# Minibinder variants against phage virion morphogenesis protein

Target, phage virion morphogenesis protein: MSIVVDTRDFIRKCDAISKAYSRMPNEVAAIAVNFSKERFVEQAWLDVTKTKWRPLKRKRKGNRSNTVLVATGRLKRSIRKIYADTNRVIIGTDVPYAEIHNNGGTIKETVTVKQHNVAAYKRKAYSRTRKGRTEKIKAGTVKAHVVQSHQRKMNLTITARTYLAPSYTLTQRCYLHMTVQFIKALK

Starting binder and first baseline: MPFPGYSLSIDTRLDPGLEDALRDLEEAMRRRLSAPPRDLARRNRDYERALAEVLRESRRHASREYRRR

All structures and outcomes here are computed predictions, not measurements, and real binding may differ.

Variant 1. T12L replaces a binder loop threonine that rests against target V28, R88 and V89 and hydrogen bonds to the target backbone from D85 to R88. Taken on its own, T12L is predicted to disfavor binding. Leucine adds packing and keeps the main-chain bond to target N87, but loses the side-chain hydrogen bonds. The small hydroxyl probably suits this turn better than extra hydrocarbon.

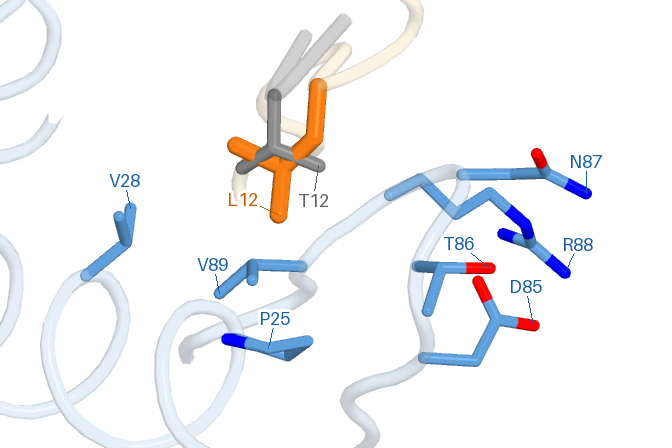
T12L with target P25, V28 and D85 to V89; the old side chain is gray, the new one orange and target residues blue. Only one of the repeated predictions is pictured each time, with dashes for its possible hydrogen bonds; the description keeps to bonds found in a majority of the models.

Variant 2. L14I+L22V+E65F changes two binder leucines that meet target F182, with L14 also on M178, and a glutamate grazing target Y168. Predicted binding strength is lower than for the baseline. Both branched replacements retain target F182, I14 trades target M178 for Y21, and F65 reaches target T171, Q172 and Y175. A poorer fit around F182 may outweigh the added packing, though no replacement is tested separately.

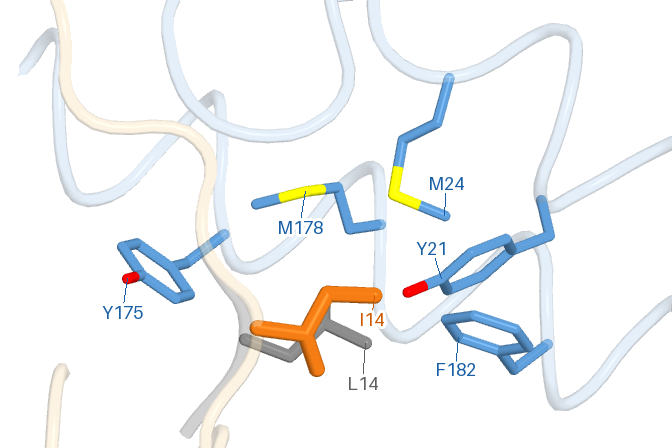
L14I with target Y21, M178 and F182.

Variant 3. Y6N replaces a binder strand tyrosine that lies against target A98, E99, N102 and L164, hydrogen bonding to N102 and the L164 backbone. The binder with Y6N is expected to underperform the baseline. Asparagine keeps the strand pairing with target T93 and bonds to target Y163, but loses the tyrosine's side-chain bonds, probably through shorter reach.

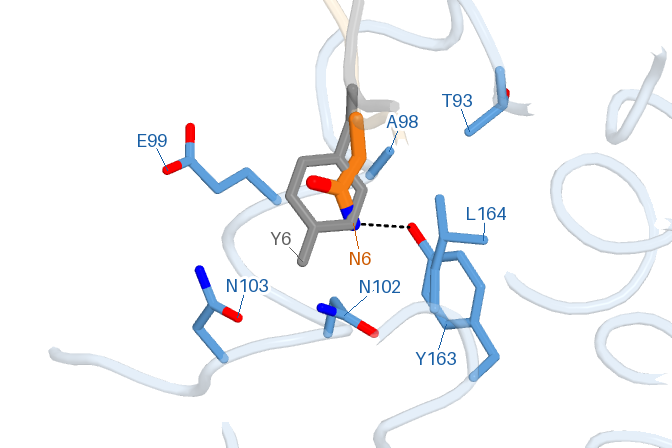
Y6N with target T93, N102, Y163 and L164.

Variant 4. M29A+R32N+Y66D alters both binder helices. M29 covers target F10, C14 and I17, R32 meets target F10 and the D6 backbone, and Y66 contacts target Y168 and Q172. Together, the replacements are predicted to disfavor binding. Alanine retains only target F10, while N32 and D66 make no lasting contact. Lost packing is the likely cost, but it cannot be assigned to one position.

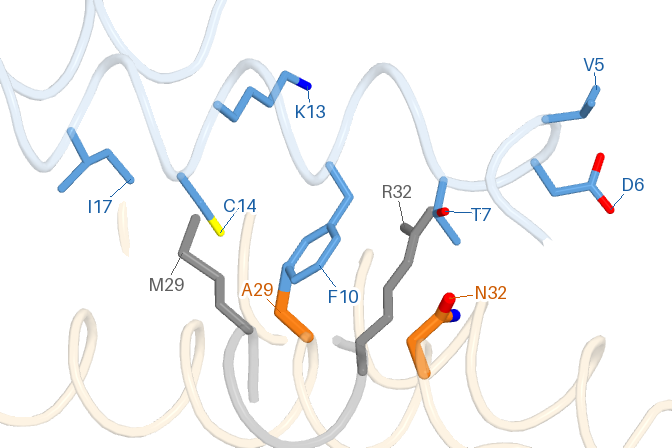
M29A+R32N with target D6, F10, C14 and I17.

Variant 5. L8E changes a binder strand leucine that pairs with target I91 and sits against target L164, A165 and P166. Modelled binding is weaker than for the baseline. Glutamate keeps these contacts, although binder Y6 loses its bond to target L164, among other losses. Placing a charge against this nonpolar patch is probably unfavorable.

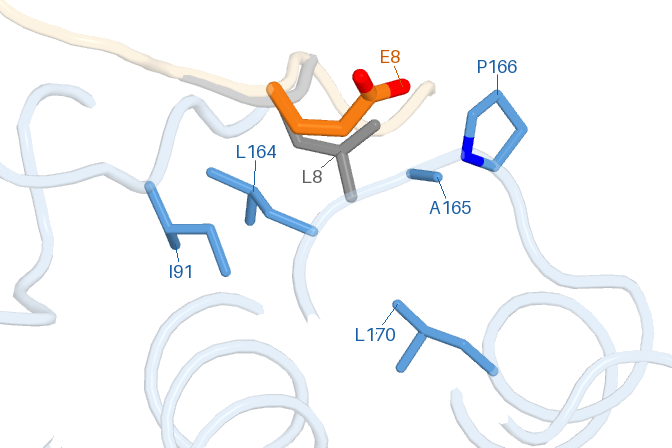
L8E with target I91, L164, A165 and P166.

Variant 6. F3Y+Y6N+Y47E replaces three binder aromatics: loop F3 on target I82 and G92 to D94, Y6 around target N102 and L164, and helical Y47 on target F10. This binder is predicted to fall far below the baseline. Y3 and E47 lose stable contact, and N6 lacks the tyrosine's side-chain bonds. The drop exceeds that of Y6N alone, suggesting a further cost at position 3, 47 or both.

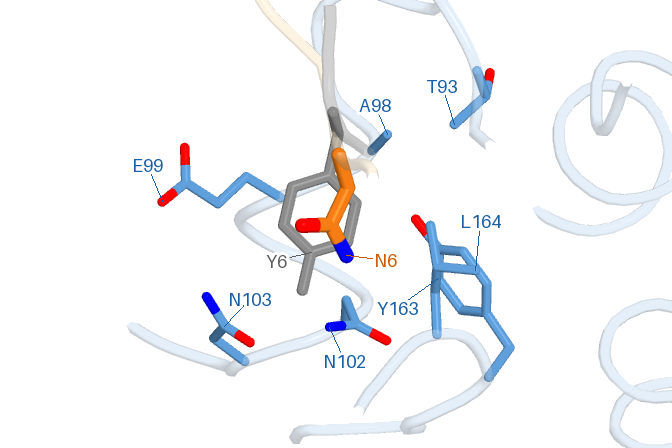
Y6N with target A98, E99, N102 and L164.

Variant 7. A62Y enlarges an alanine in the binder's second helix that only brushes target L176 and T179. By itself, it appears binding-neutral in the prediction, and A62 stays. Tyrosine lies against target L176 and V180, so there seems to be room for a ring. The contacts do not explain why it brings no gain.

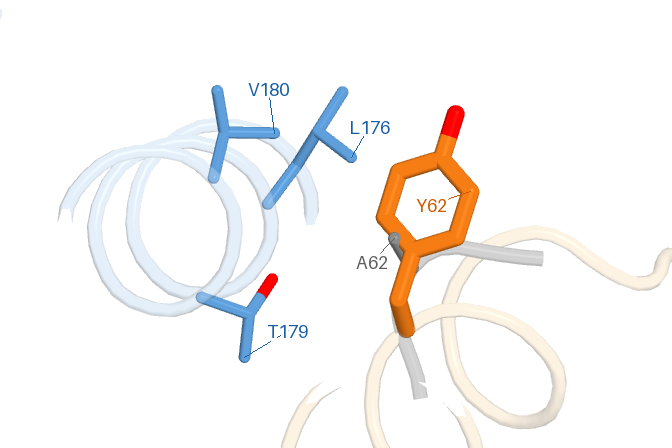
A62Y with target L176, T179 and V180.

Variant 8. Y6N+D11N+S58D changes the binder tyrosine bonded to target N102 and L164, a strand aspartate skimming target N87, and a helical serine against target I183. Predicted binding strength is higher, and this variant becomes the baseline. N6 keeps its pairing with target T93 but loses the side-chain bonds, while N11 and D58 contact much what their predecessors did. These contacts do not explain the gain. Since Y6N alone is unfavorable, the benefit presumably depends on one or both of the other replacements.

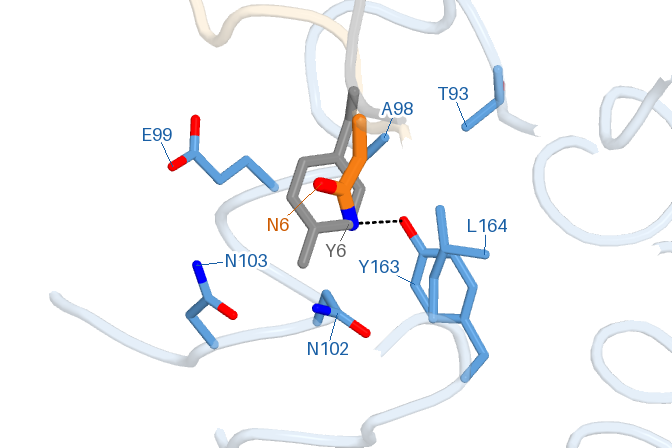
Y6N with target T93, A98, E99 and L164.

Variant 9. Y47M replaces the tyrosine in the binder's second helix that leans on target F10. The binder with Y47M is expected to underperform the new baseline by a wide margin. It cannot be placed reliably on the target, so its contacts are unknown. Flexible methionine may be a poor substitute for ring-against-ring packing.

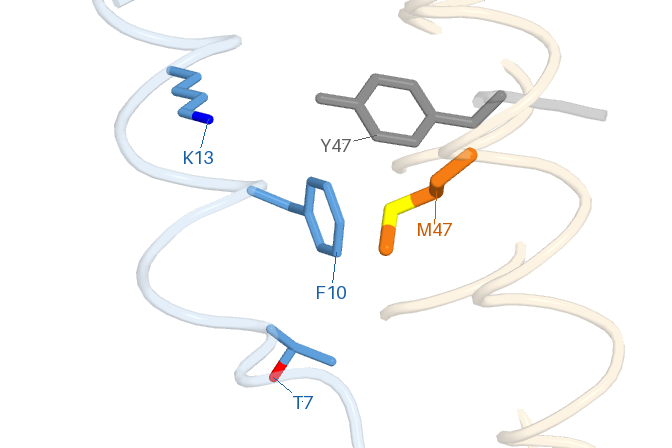
Y47M with target T7, F10 and K13.

Variant 10. L55F changes a leucine in the binder's second helix that now only grazes target I183. Taken on its own, L55F is predicted to favor binding, and it joins the baseline. Phenylalanine lies against target I183, L186 and K187. The larger ring probably fills space at the end of the target's last helix that leucine leaves open.

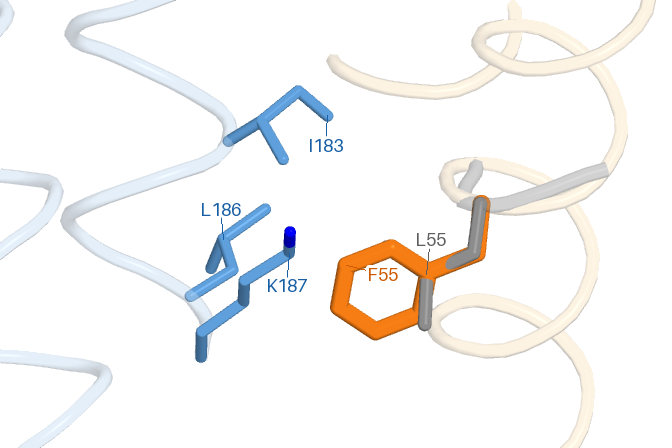
L55F with target I183, L186 and K187.

Variant 11. L14Q+L33F+Y47F changes the binder loop leucine on target M178 and F182, plus two helical residues on target F10. Computed binding strength is far below the baseline's, and no dependable arrangement emerges. A polar group on a hydrophobic patch, crowding around target F10 or loss of the tyrosine hydroxyl could each contribute.

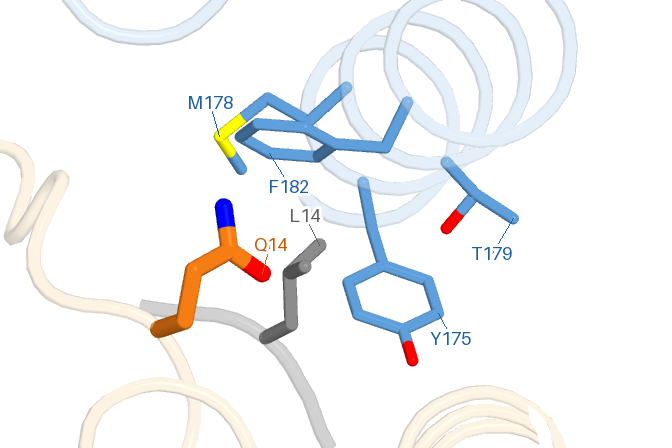
L14Q with target Y175, M178, T179 and F182.

Variant 12. L8F+L51F+E65K alters binder L8 on target L164 to P166, binder L51 on target L186, and binder E65, which lightly touches target Q172. This binder is predicted to trail the baseline badly. Its placement is too uncertain to assign contacts. The rings may overfill sites that fit leucine, but the charge reversal cannot be excluded.

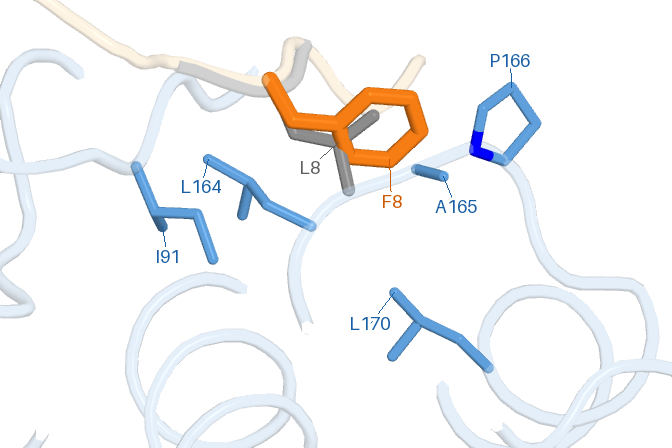
L8F with target I91, L164, P166 and L170.

Variant 13. S7E replaces a binder strand serine in marginal contact with target I82, I90 to G92 and L164. Alone, it is predicted to leave binding about level, so S7 stays. Glutamate settles against target I82 and I90, and binder F3 gains contact with target R80, I82 and D94. The cost of a charge beside isoleucines may cancel the extra packing.

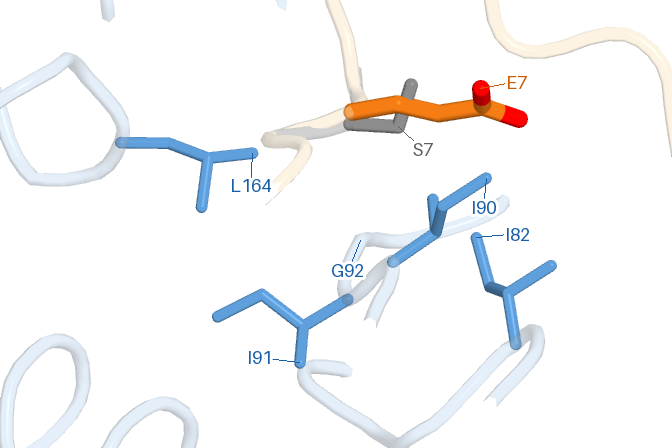
S7E with target I82, I90 and L164.

Variant 14. F3G+F55Y+D58E changes binder F3, now just brushing target E99, binder F55 on target I183, L186 and K187, and binder D58 on target I183. Expected binding strength is lower than for the baseline. G3 has no persistent contact, and E58 keeps target I183. Y55 hydrogen bonds to the target L186 backbone but packs only against I183. That trade may be unfavorable, as may a more flexible loop; the effects are not separated.

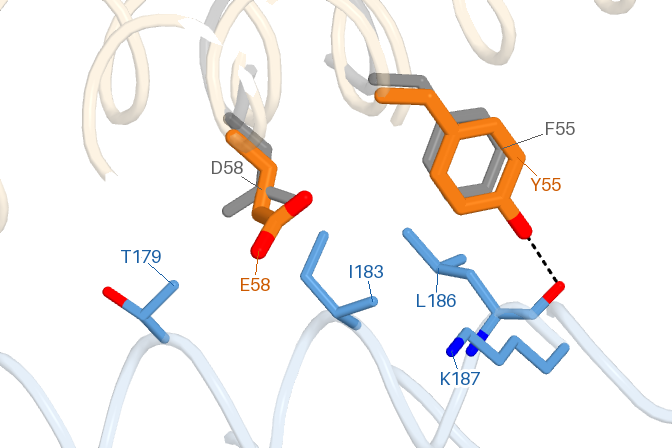
F55Y+D58E with target T179, I183, L186 and K187.

Variant 15. N44S shortens an asparagine in the binder's second helix that scarcely reaches target D6. The binder with N44S is predicted to do far worse than the baseline. The model finds no trustworthy placement, and so slight an original contact does not explain the loss.

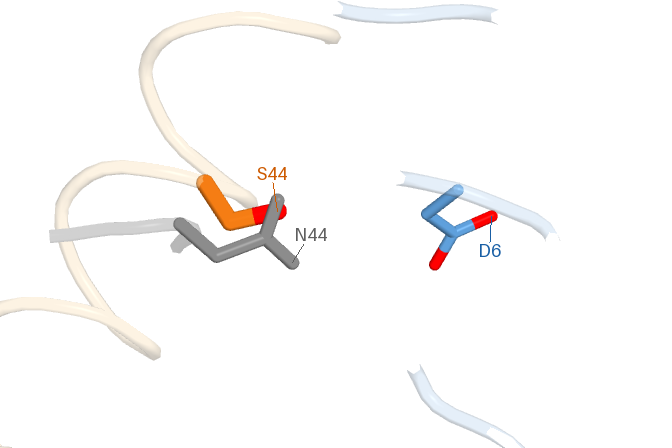
N44S, overlaid on the earlier design's pose, with target D6.

Variant 16. Y47T puts a small branched side chain in place of the binder ring on target F10. Taken alone, it is predicted to disfavor binding strongly, and the binding geometry is unresolved. With methionine also faring poorly, the position probably needs a large aromatic group, either for target F10 or for the binder's own fold.

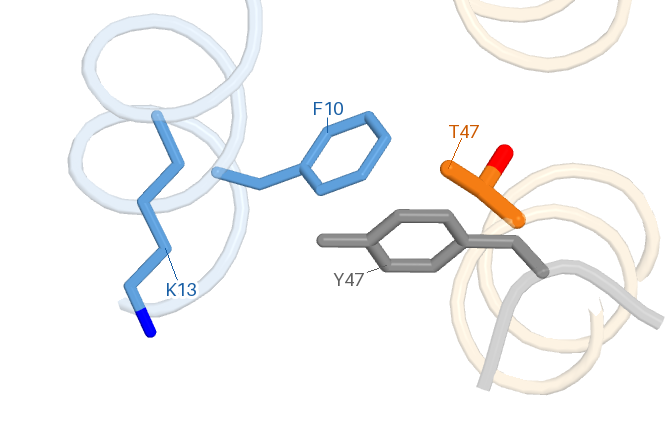
Y47T with target F10 and K13.

Variant 17. L22Q replaces a leucine in the binder's first helix that rests on target F182. Modelled binding strength is far lower than for the baseline. No reliable complex is obtained, plausibly because a polar amide disrupts the hydrophobic packing around that ring.

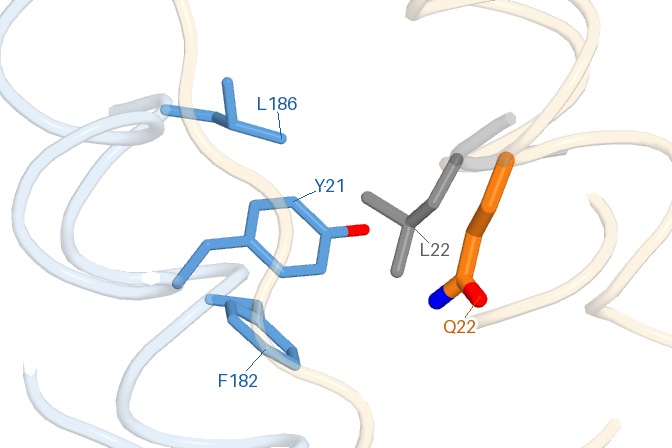
L22Q, overlaid on the earlier design's pose, with target Y21, F182 and L186.

The best design carries Y6N+D11N+L55F+S58D, from variants 8 and 10. Its interface is confidently modelled, and it is predicted to bind far better than the starting binder.

Final binder: MPFPGNSLSINTRLDPGLEDALRDLEEAMRRRLSAPPRDLARRNRDYERALAEVFREDRRHASREYRRR

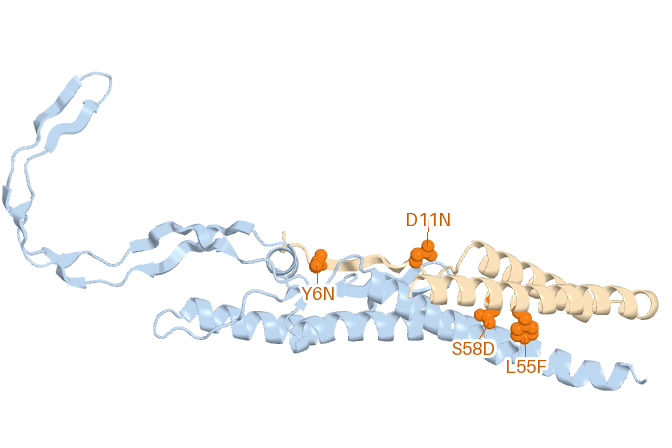
The final complex, with the target pale blue, the binder pale orange and the Y6N+D11N+L55F+S58D side chains as orange spheres.

The predictions favor a binder strand whose backbone at positions 6, 8 and 10 pairs with target T93, I91 and V89. Binder position 8 suits leucine against target L164 to P166, and position 12 suits threonine, whose hydroxyl can bond to the target's D85 to R88 turn. Binder N6, N11 and D58 are supported only as a set.

Elsewhere, the predictions favor hydrophobic side chains: binder L14 and L22 on target F182, binder L25 and L51 on target L186, and binder M29, L33 and Y47 around target F10. Single replacements support leucine at 22, tyrosine at 47 and phenylalanine at 55, where the ring spans target I183, L186 and K187. They also argue for keeping binder N44, although the reason is unclear. The binder changes to avoid are a charge at 8, a polar group at 22, and removal of the hydroxyl at 12 or the ring at 47. Added contact at 7 or 62 brings no clear predicted benefit.